# A nanobody against the helical face of a plasmid stabilization protein

The surface this nanobody covered was mostly helical, with small alanines and a few larger nonpolar side chains lying among glutamates and aspartates, and a strand along one edge. It belongs to a plasmid stabilization protein from Pseudomonadota, possibly a single domain of it.

Target sequence: MRLLRIHAAAAEEAAEAAAWYEKERPGLGADFEHAVDAALDLLEQEVVPLTSMPGVAGARGVKRLMLRRFPYAVIVRERDTEIFVIAFAH

Starting nanobody: QVQLQESGGGLVQPGGSLRLSCAASGRLFLISRMGWFRQAPGKGREFVASINVDGSSTDYTDSVKGRFTISRDNAKNTMYLQMNNLKPEDTATYYCARQYGDPGTRSPEEYHHWGQGTQVTVSS

In silico complex, binder last:
Amino acid sequence: MRLLRIHAAAAEEAAEAAAWYEKERPGLGADFEHAVDAALDLLEQEVVPLTSMPGVAGARGVKRLMLRRFPYAVIVRERDTEIFVIAFAH
Amino acid sequence: QVQLQESGGGLVQPGGSLRLSCAASGRLFLISRMGWFRQAPGKGREFVASINVDGSSTDYTDSVKGRFTISRDNAKNTMYLQMNNLKPEDTATYYCARQYGDPGTRSPEEYHHWGQGTQVTVSS
């Protein structure tokens, strides 16, 4: 188990995406949030393979995990005792 | 899933203060826009205040501006409503709610998760 932290800008990106999906179809925002919750759970459990970002970001430990069903990646900085969500990228 | 539980209500004299807390369970609090609503007997739920995911943007209904302050502590998964200079017309059941859908709305229909409510009574 790692300590999960989330950057304010990333949290707002996720909230905005959920609102956007809900406007597209009632209930789709809830589905998006369930995908986010599942991803965060996997990140805390340390059981998922994470893909390093290319370039300097990857060299600094920035990795990604794709959400289920949605074309978003959870962008994180991974450490032994902490995982820091820095973006939800489309 | 987010579960919400309000606390901090009570009986207070006019001019008094109370601080309400909304404890949340679950990781989705970190990406949640939150609000406080209140409901007096025989009336619908009235918007009181809202706060964005990190507390940098807040909104208040006119009747509480300058008296109530919404805040959040994301490390504790908790939202607060500090209520100062309370008046008899503030008497209501207060609900915390998680906003879902369009940001900045005051409509209770745009909030999908609700607490059970805490009673605030302002009376001499």

Residues are numbered sequentially along each chain, with no antibody numbering scheme. All structures and binding effects described here were predicted by computer, and none was measured in a laboratory. Each candidate was made from the best design so far, the parent, and its mutations were carried forward only if it improved on that parent. Mutations always refer to the nanobody.

## Candidate 1: V53M

Val53 in CDR2 rested against target Ala11 and Glu12. Methionine brought a predicted loss. It kept both contacts and reached target Ala15, but binder Arg33 lost its own contact there, suggesting that the longer side chain crowded a neighbor.

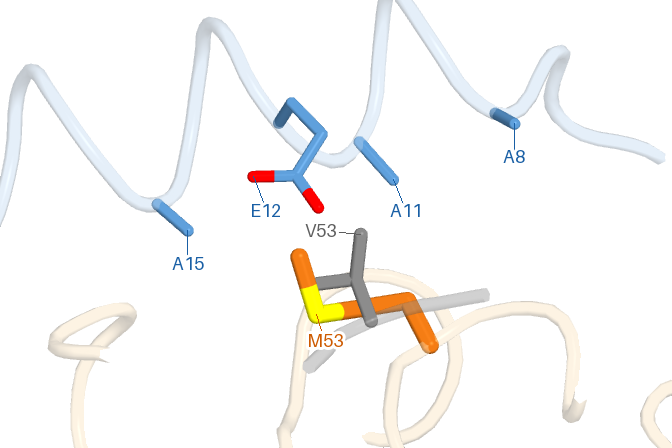
V53M beside target Ala11, Glu12 and Ala15, with the old side chain gray, the new one orange and target residues blue. Only one of the repeated predictions is pictured each time, with dashes for its possible hydrogen bonds; the text counts only contacts that most of the models share.

## Candidate 2: L30F

Leu30 in CDR1 lay against Ile6 on the target's strand. The phenylalanine version was expected to be a weaker binder. The model could not place it reliably; perhaps a rigid ring fitted this edge poorly.

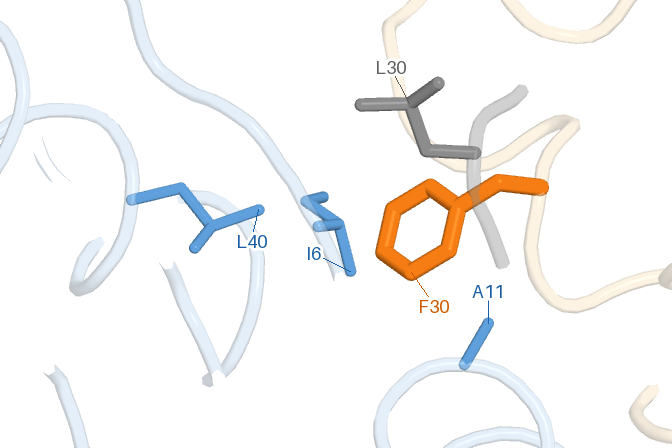
L30F with target Ile6, Ala11 and Leu40.

## Candidate 3: L30V/Y100S

Leu30 touched target Ile6, and Tyr100 in CDR3 leaned on target Glu22 and Glu33. Shrinking both gave a predicted loss. Val30 still met Ile6, but Ser100 only grazed the helices, and binder Arg27 left target Leu4. Reduced packing at position 100 is a plausible cause, though neither mutation was tried alone.

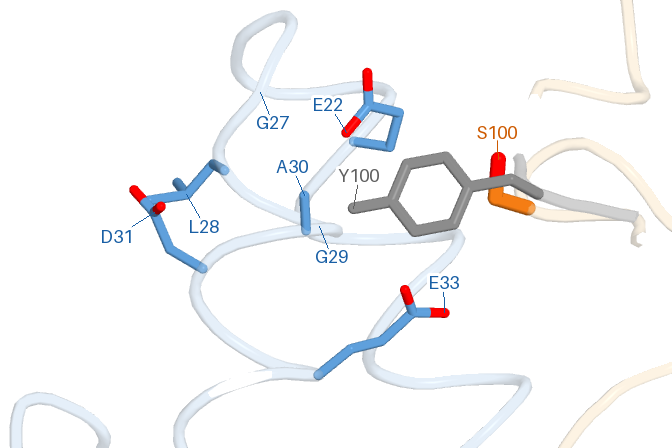
Y100S with target Glu22, Gly29, Ala30 and Glu33.

## Candidate 4: L28W/G101N

Leu28 in CDR1 contacted target Glu33 and Asp37, while Gly101 in CDR3 just brushed target Ala19. The result was a large predicted loss, with no dependable binding pose. Tryptophan may have been too bulky, or the loop may have needed glycine's flexibility.

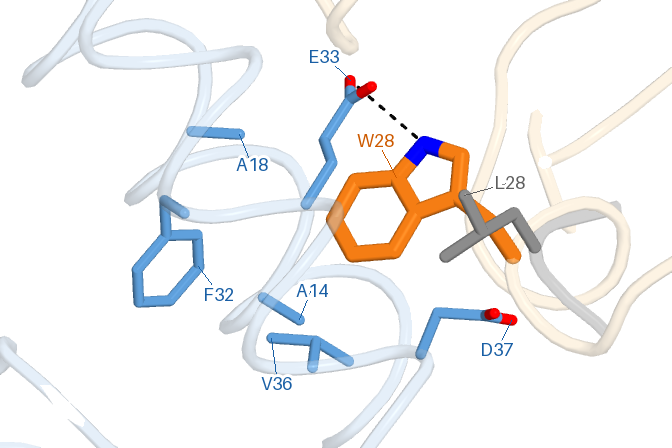
L28W with target Glu33, Val36 and Asp37.

## Candidate 5: V53L/D102L

Val53 sat on target Ala11 and Glu12, and Asp102 in CDR3 formed a salt bridge with target Lys23. With leucine at both, the nanobody was expected to be a much weaker binder. Its placement was uncertain, so crowding at 53 and the missing charge at 102 both remained possible causes.

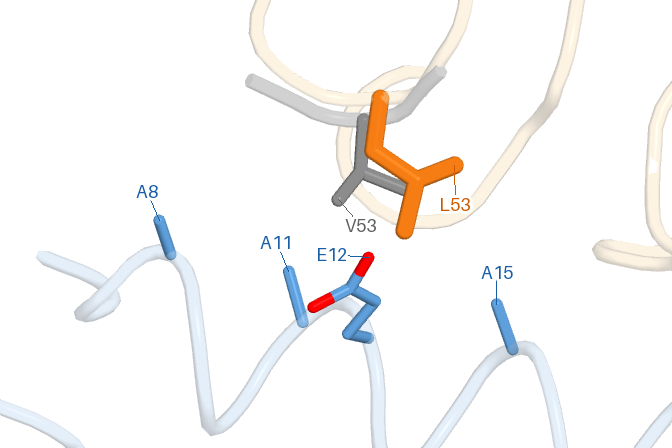
V53L with target Ala8, Ala11, Glu12 and Ala15.

## Candidate 6: G26T/L28A

Gly26 in CDR1 had no consistent target contact, and Leu28 lay across target Glu33 and Asp37. This pair produced a predicted gain and became the parent.

Thr26 now touched Asp37, and the backbones of binder Arg27 and Ala28 hydrogen-bonded to it. Binder His112 also reached target Glu22. Arg27 gave up its salt bridge to Asp37 and its packing against target Leu4 and Asp41. The loop seems to have settled where its backbone could meet the carboxylate, although neither mutation can be credited separately.

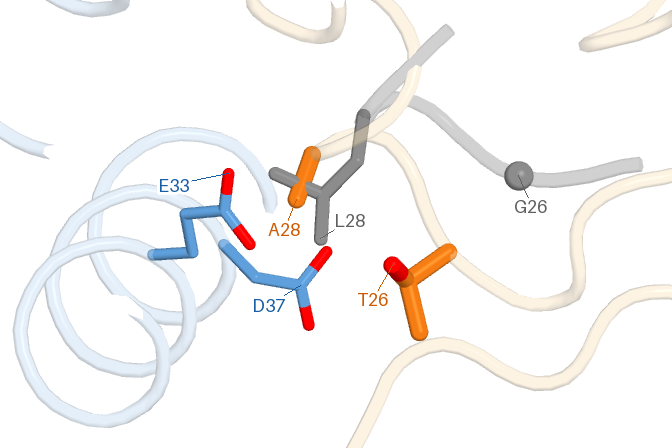
G26T and L28A with target Glu33 and Asp37.

## Candidate 7: A28R/R98N

The Ala28 backbone bonded to target Asp37, and Arg98 in CDR3 made a salt bridge with target Glu33. A large predicted loss followed, and the model settled on no clear pose. Asparagine cannot preserve that salt bridge, and the long arginine may also have disturbed CDR1.

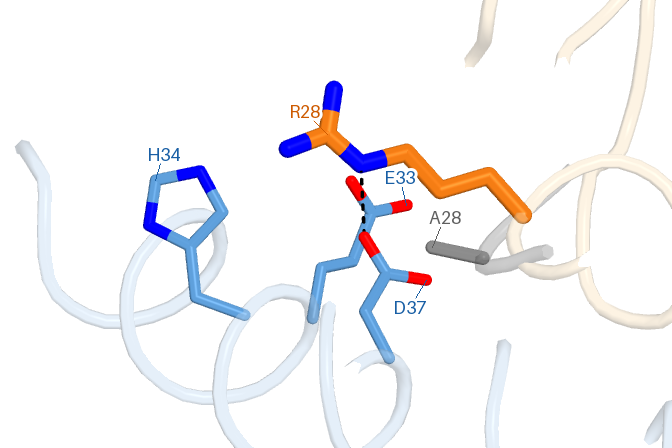
A28R with target Glu33, His34 and Asp37.

## Candidate 8: Y100V

In this parent, Tyr100 touched target Glu22, Gly29 and Glu33, and hydrogen-bonded to Glu33 and the Ala30 backbone. Valine left predicted binding essentially unchanged and was not kept. It retained only the Glu22 contact, while binder Ile31 picked up target Phe88. The tyrosine's hydrogen bonds apparently added little net benefit.

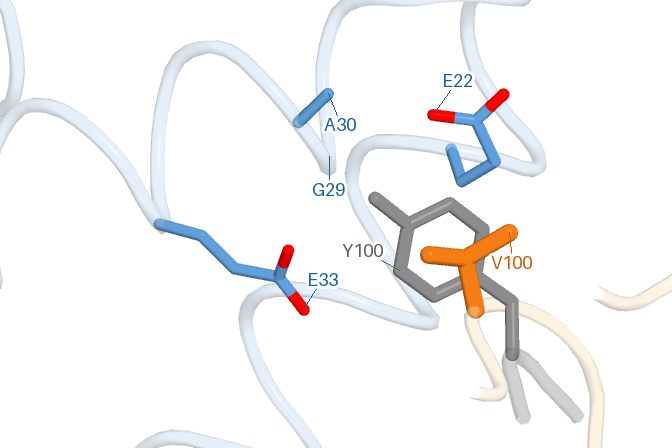
Y100V with target Glu22, Gly29, Ala30 and Glu33.

## Candidate 9: R33G/Y100Q

Arg33 in CDR1 formed a salt bridge with target Glu12, and Tyr100 spanned target Glu22, Gly29, Ala30 and Glu33. The candidate was expected to be a far weaker binder, and had no trustworthy pose. Since valine had been tolerated at 100, losing Arg33 was a suspect, but polar glutamine could also have been responsible.

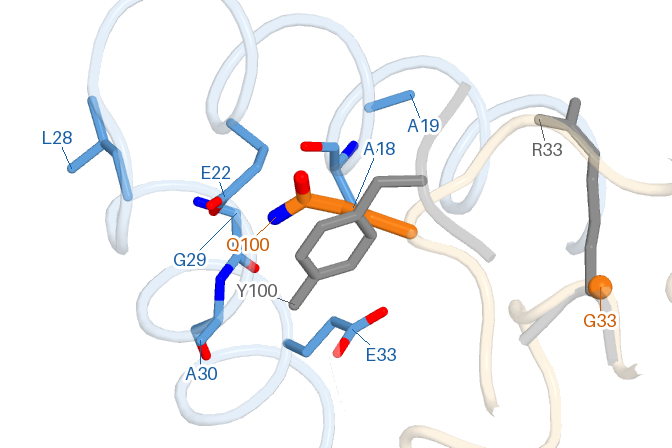
R33G/Y100Q laid onto the parent's pose, near target Glu22, Gly29, Ala30 and Glu33.

## Candidate 10: G101M

Gly101 made only glancing contact with target Ala19. The prediction for methionine was a loss. Met101 packed against target Glu22 while binder His112 lost that contact, so the added side chain may simply have displaced an existing interaction.

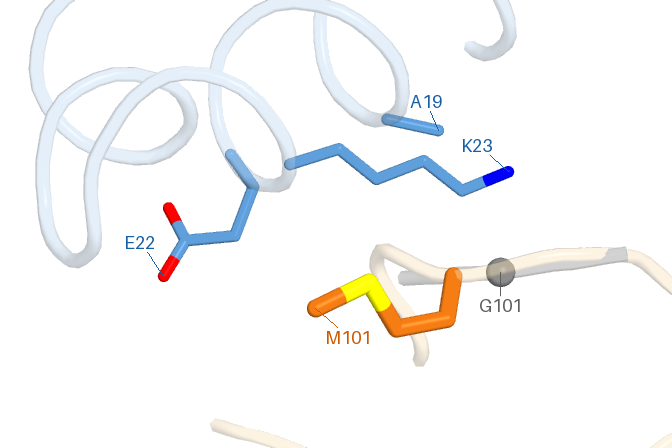
G101M with target Ala19, Glu22 and Lys23.

## Candidate 11: I31Y

Ile31 in CDR1 nestled against target Ala14 and Val36. With tyrosine, the nanobody was expected to be a weaker binder. The ring added contacts with target Ala11 and Glu33, but the bond from the binder's Ala28 backbone to target Asp37 disappeared. Its bulk probably shifted the loop.

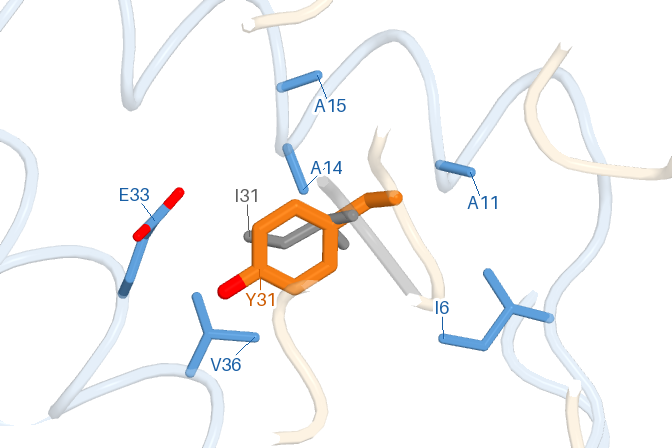
I31Y with target Ala11, Ala14, Glu33 and Val36.

## Candidate 12: R27V

Arg27 in CDR1 packed against target Leu40 and bonded to target Asp37 through its backbone. Valine caused a large predicted loss, leaving the pose unresolved. Valine has the same backbone groups, so the side chain presumably mattered, through its reach or its positive charge near an acidic patch.

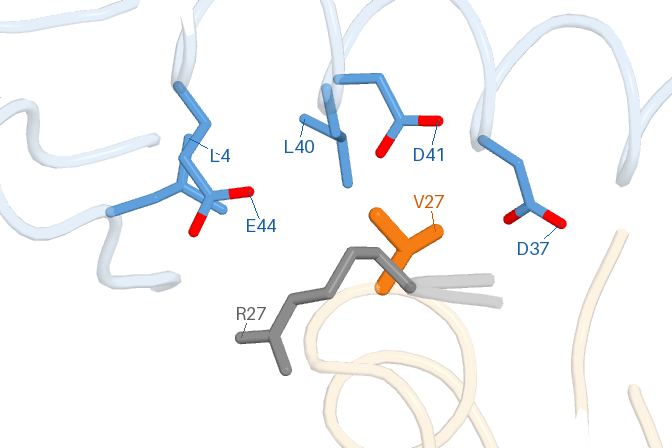
R27V with target Asp37, Leu40, Asp41 and Glu44.

## Candidate 13: I31N

Ile31 covered the nonpolar pair of target Ala14 and Val36. The predicted loss with asparagine was large, and no convincing complex emerged. An amide is costly to bury without hydrogen-bond partners. Together with the tyrosine result, this suggested a site suited to a compact hydrophobic residue.

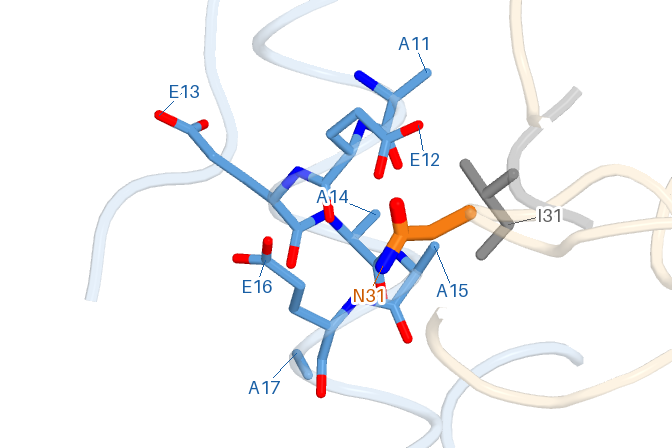
I31N laid onto the parent's pose, near target Ala11, Ala14 and Ala15.

## Candidate 14: R98K

Arg98 paired with target Glu33. The lysine version was expected to be a stronger binder and became the parent. Lys98 kept the salt bridge and also packed against Glu33, which gained a hydrogen bond from binder Ser32. The slimmer cation may have allowed a closer fit around the glutamate.

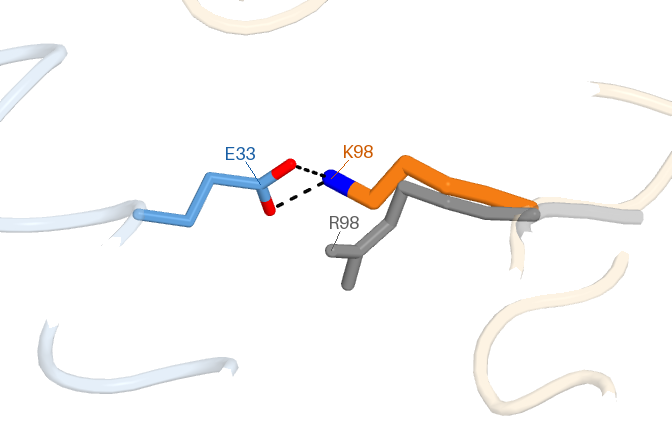
R98K with target Glu33.

## Candidate 15: A28V/P103Y

Ala28 touched target Glu33 and Asp37 and bonded to the latter through its backbone, while Pro103 in CDR3 had no lasting target contact. Together the mutations gave a predicted gain, and both were carried forward.

Val28 touched only Glu33, and Tyr103 made no regular contact. Binder Asp102 moved close to the like-charged target Glu12. The binder also lost Arg27's packing on Leu40, Ser32's bond to Glu33 and Arg33's salt bridge to Glu12. These contacts do not explain the gain.

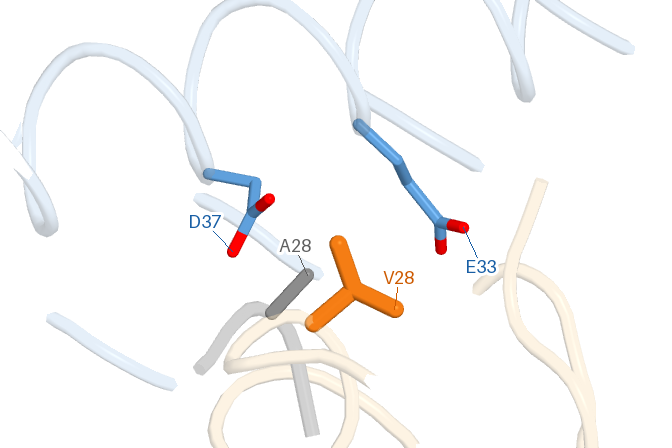
A28V with target Glu33 and Asp37.

## Candidate 16: D102R

Asp102 now lay against target Glu12, acid beside acid. Reversing its charge led to a predicted loss. Arg102 packed on Glu12 and formed a salt bridge with target Glu16, while binder Arg27 and Ile31 gained contacts and Tyr100 traded target Ala30 for Ala18. The apparently better charge pairing leaves this outcome unexplained.

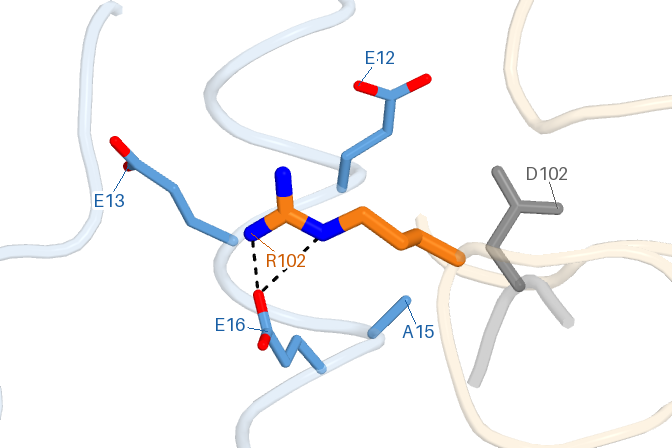
D102R with target Glu12, Ala15 and Glu16.

## Candidate 17: L30R/Y100V

Leu30 touched target Ile6, and Tyr100 covered target Glu22, Gly29, Ala30 and Glu33. Predicted binding stayed about level, so the parent was retained.

Arg30 still packed on Ile6 and hydrogen-bonded to the target's Leu4 backbone, while Val100 exchanged Ala30 for Ala18. Binder Arg27 swapped its backbone bond to target Asp37 for a salt bridge, and Asp102 left target Glu12. Arginine's flexible carbon chain may have stood in for leucine.

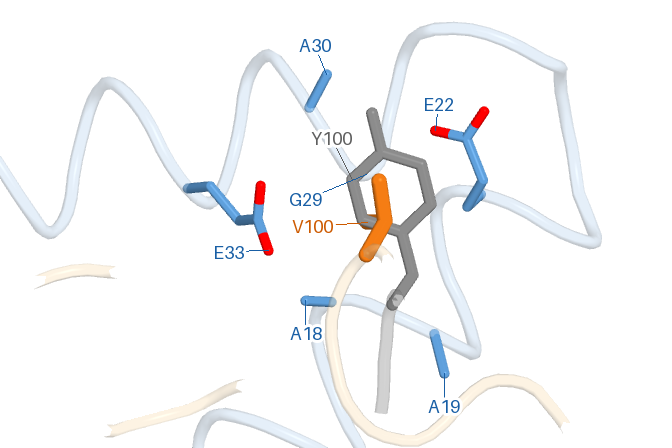
Y100V with target Ala18, Glu22, Gly29 and Glu33.

## Candidate 18: V28R/Y103W

Val28 rested on target Glu33, and Tyr103 had no persistent partner. This combination was expected to be a much weaker binder.

Arg28 formed a salt bridge with target Asp37, and Trp103 reached target Ala19, Glu22 and Lys23. However, the binder lost Arg27's backbone bond to Asp37 and Leu30's contact with Ile6. The larger residues may have pushed CDR1 out of position.

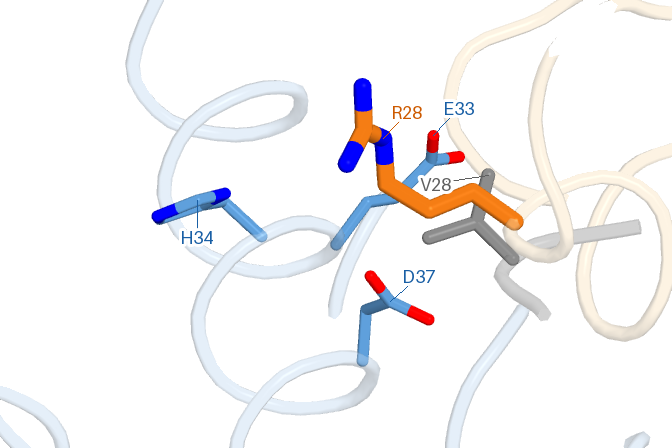
V28R with target Glu33, His34 and Asp37.

## Candidate 19: Y103V

Tyr103 had no stable hold on the target. Valine made no appreciable difference to predicted binding and was not adopted. It likewise found no steady contact, suggesting that the gain in candidate 15 did not depend on an aromatic ring here.

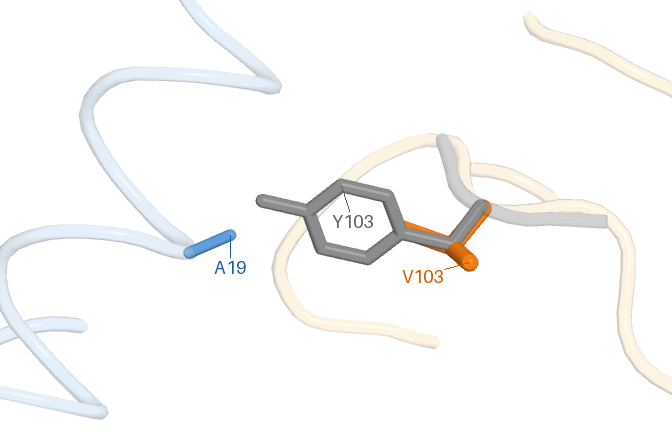
Y103V near target Ala19.

## The final design and what the target wants

The best design was candidate 15, carrying G26T/L28V/R98K/P103Y relative to the start. It was expected to be a much stronger binder than the starting nanobody, and its interface was modelled with confidence.

Final nanobody: QVQLQESGGGLVQPGGSLRLSCAASTRVFLISRMGWFRQAPGKGREFVASINVDGSSTDYTDSVKGRFTISRDNAKNTMYLQMNNLKPEDTATYYCAKQYGDYGTRSPEEYHHWGQGTQVTVSS

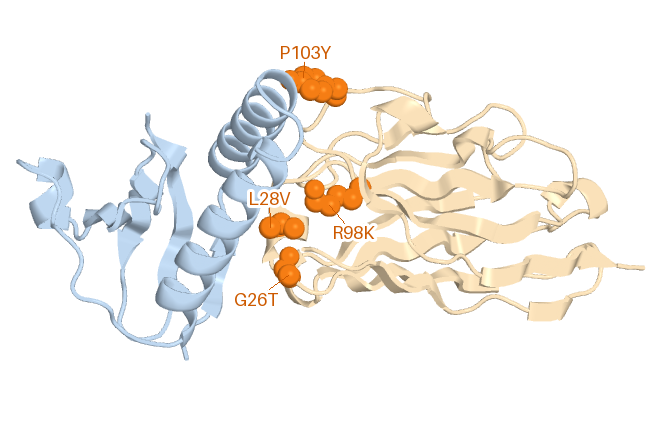
The final complex, with the target pale blue, the binder pale orange and side chains that differ from the start as orange spheres.

The predictions favored a closely fitted CDR1, with Thr26 and the Arg27 backbone against target Asp37. Position 27 preferred arginine to valine. Small alanine or valine at 28 appeared in improved designs, whereas tryptophan and arginine appeared only in large predicted losses, always alongside another mutation. Position 31 favored compact, nonpolar isoleucine against target Ala14 and Val36, and position 30 did best with leucine or flexible arginine over target Ile6.

In CDR2, valine at 53 suited target Ala11 and Glu12, with Asp54 alongside on target Ala8. In CDR3, the predictions favored a cation at 98 facing target Glu33, lysine more than arginine. Tyrosine and valine served about equally at 100 and at 103, and the original Gly101 and Asp102 were never bettered.

The predictions argued against extra bulk at 31, 53 and 101, a small polar residue at 31, and adding arginine merely because an acid lay nearby. On this surface, new contacts often came at the expense of existing ones.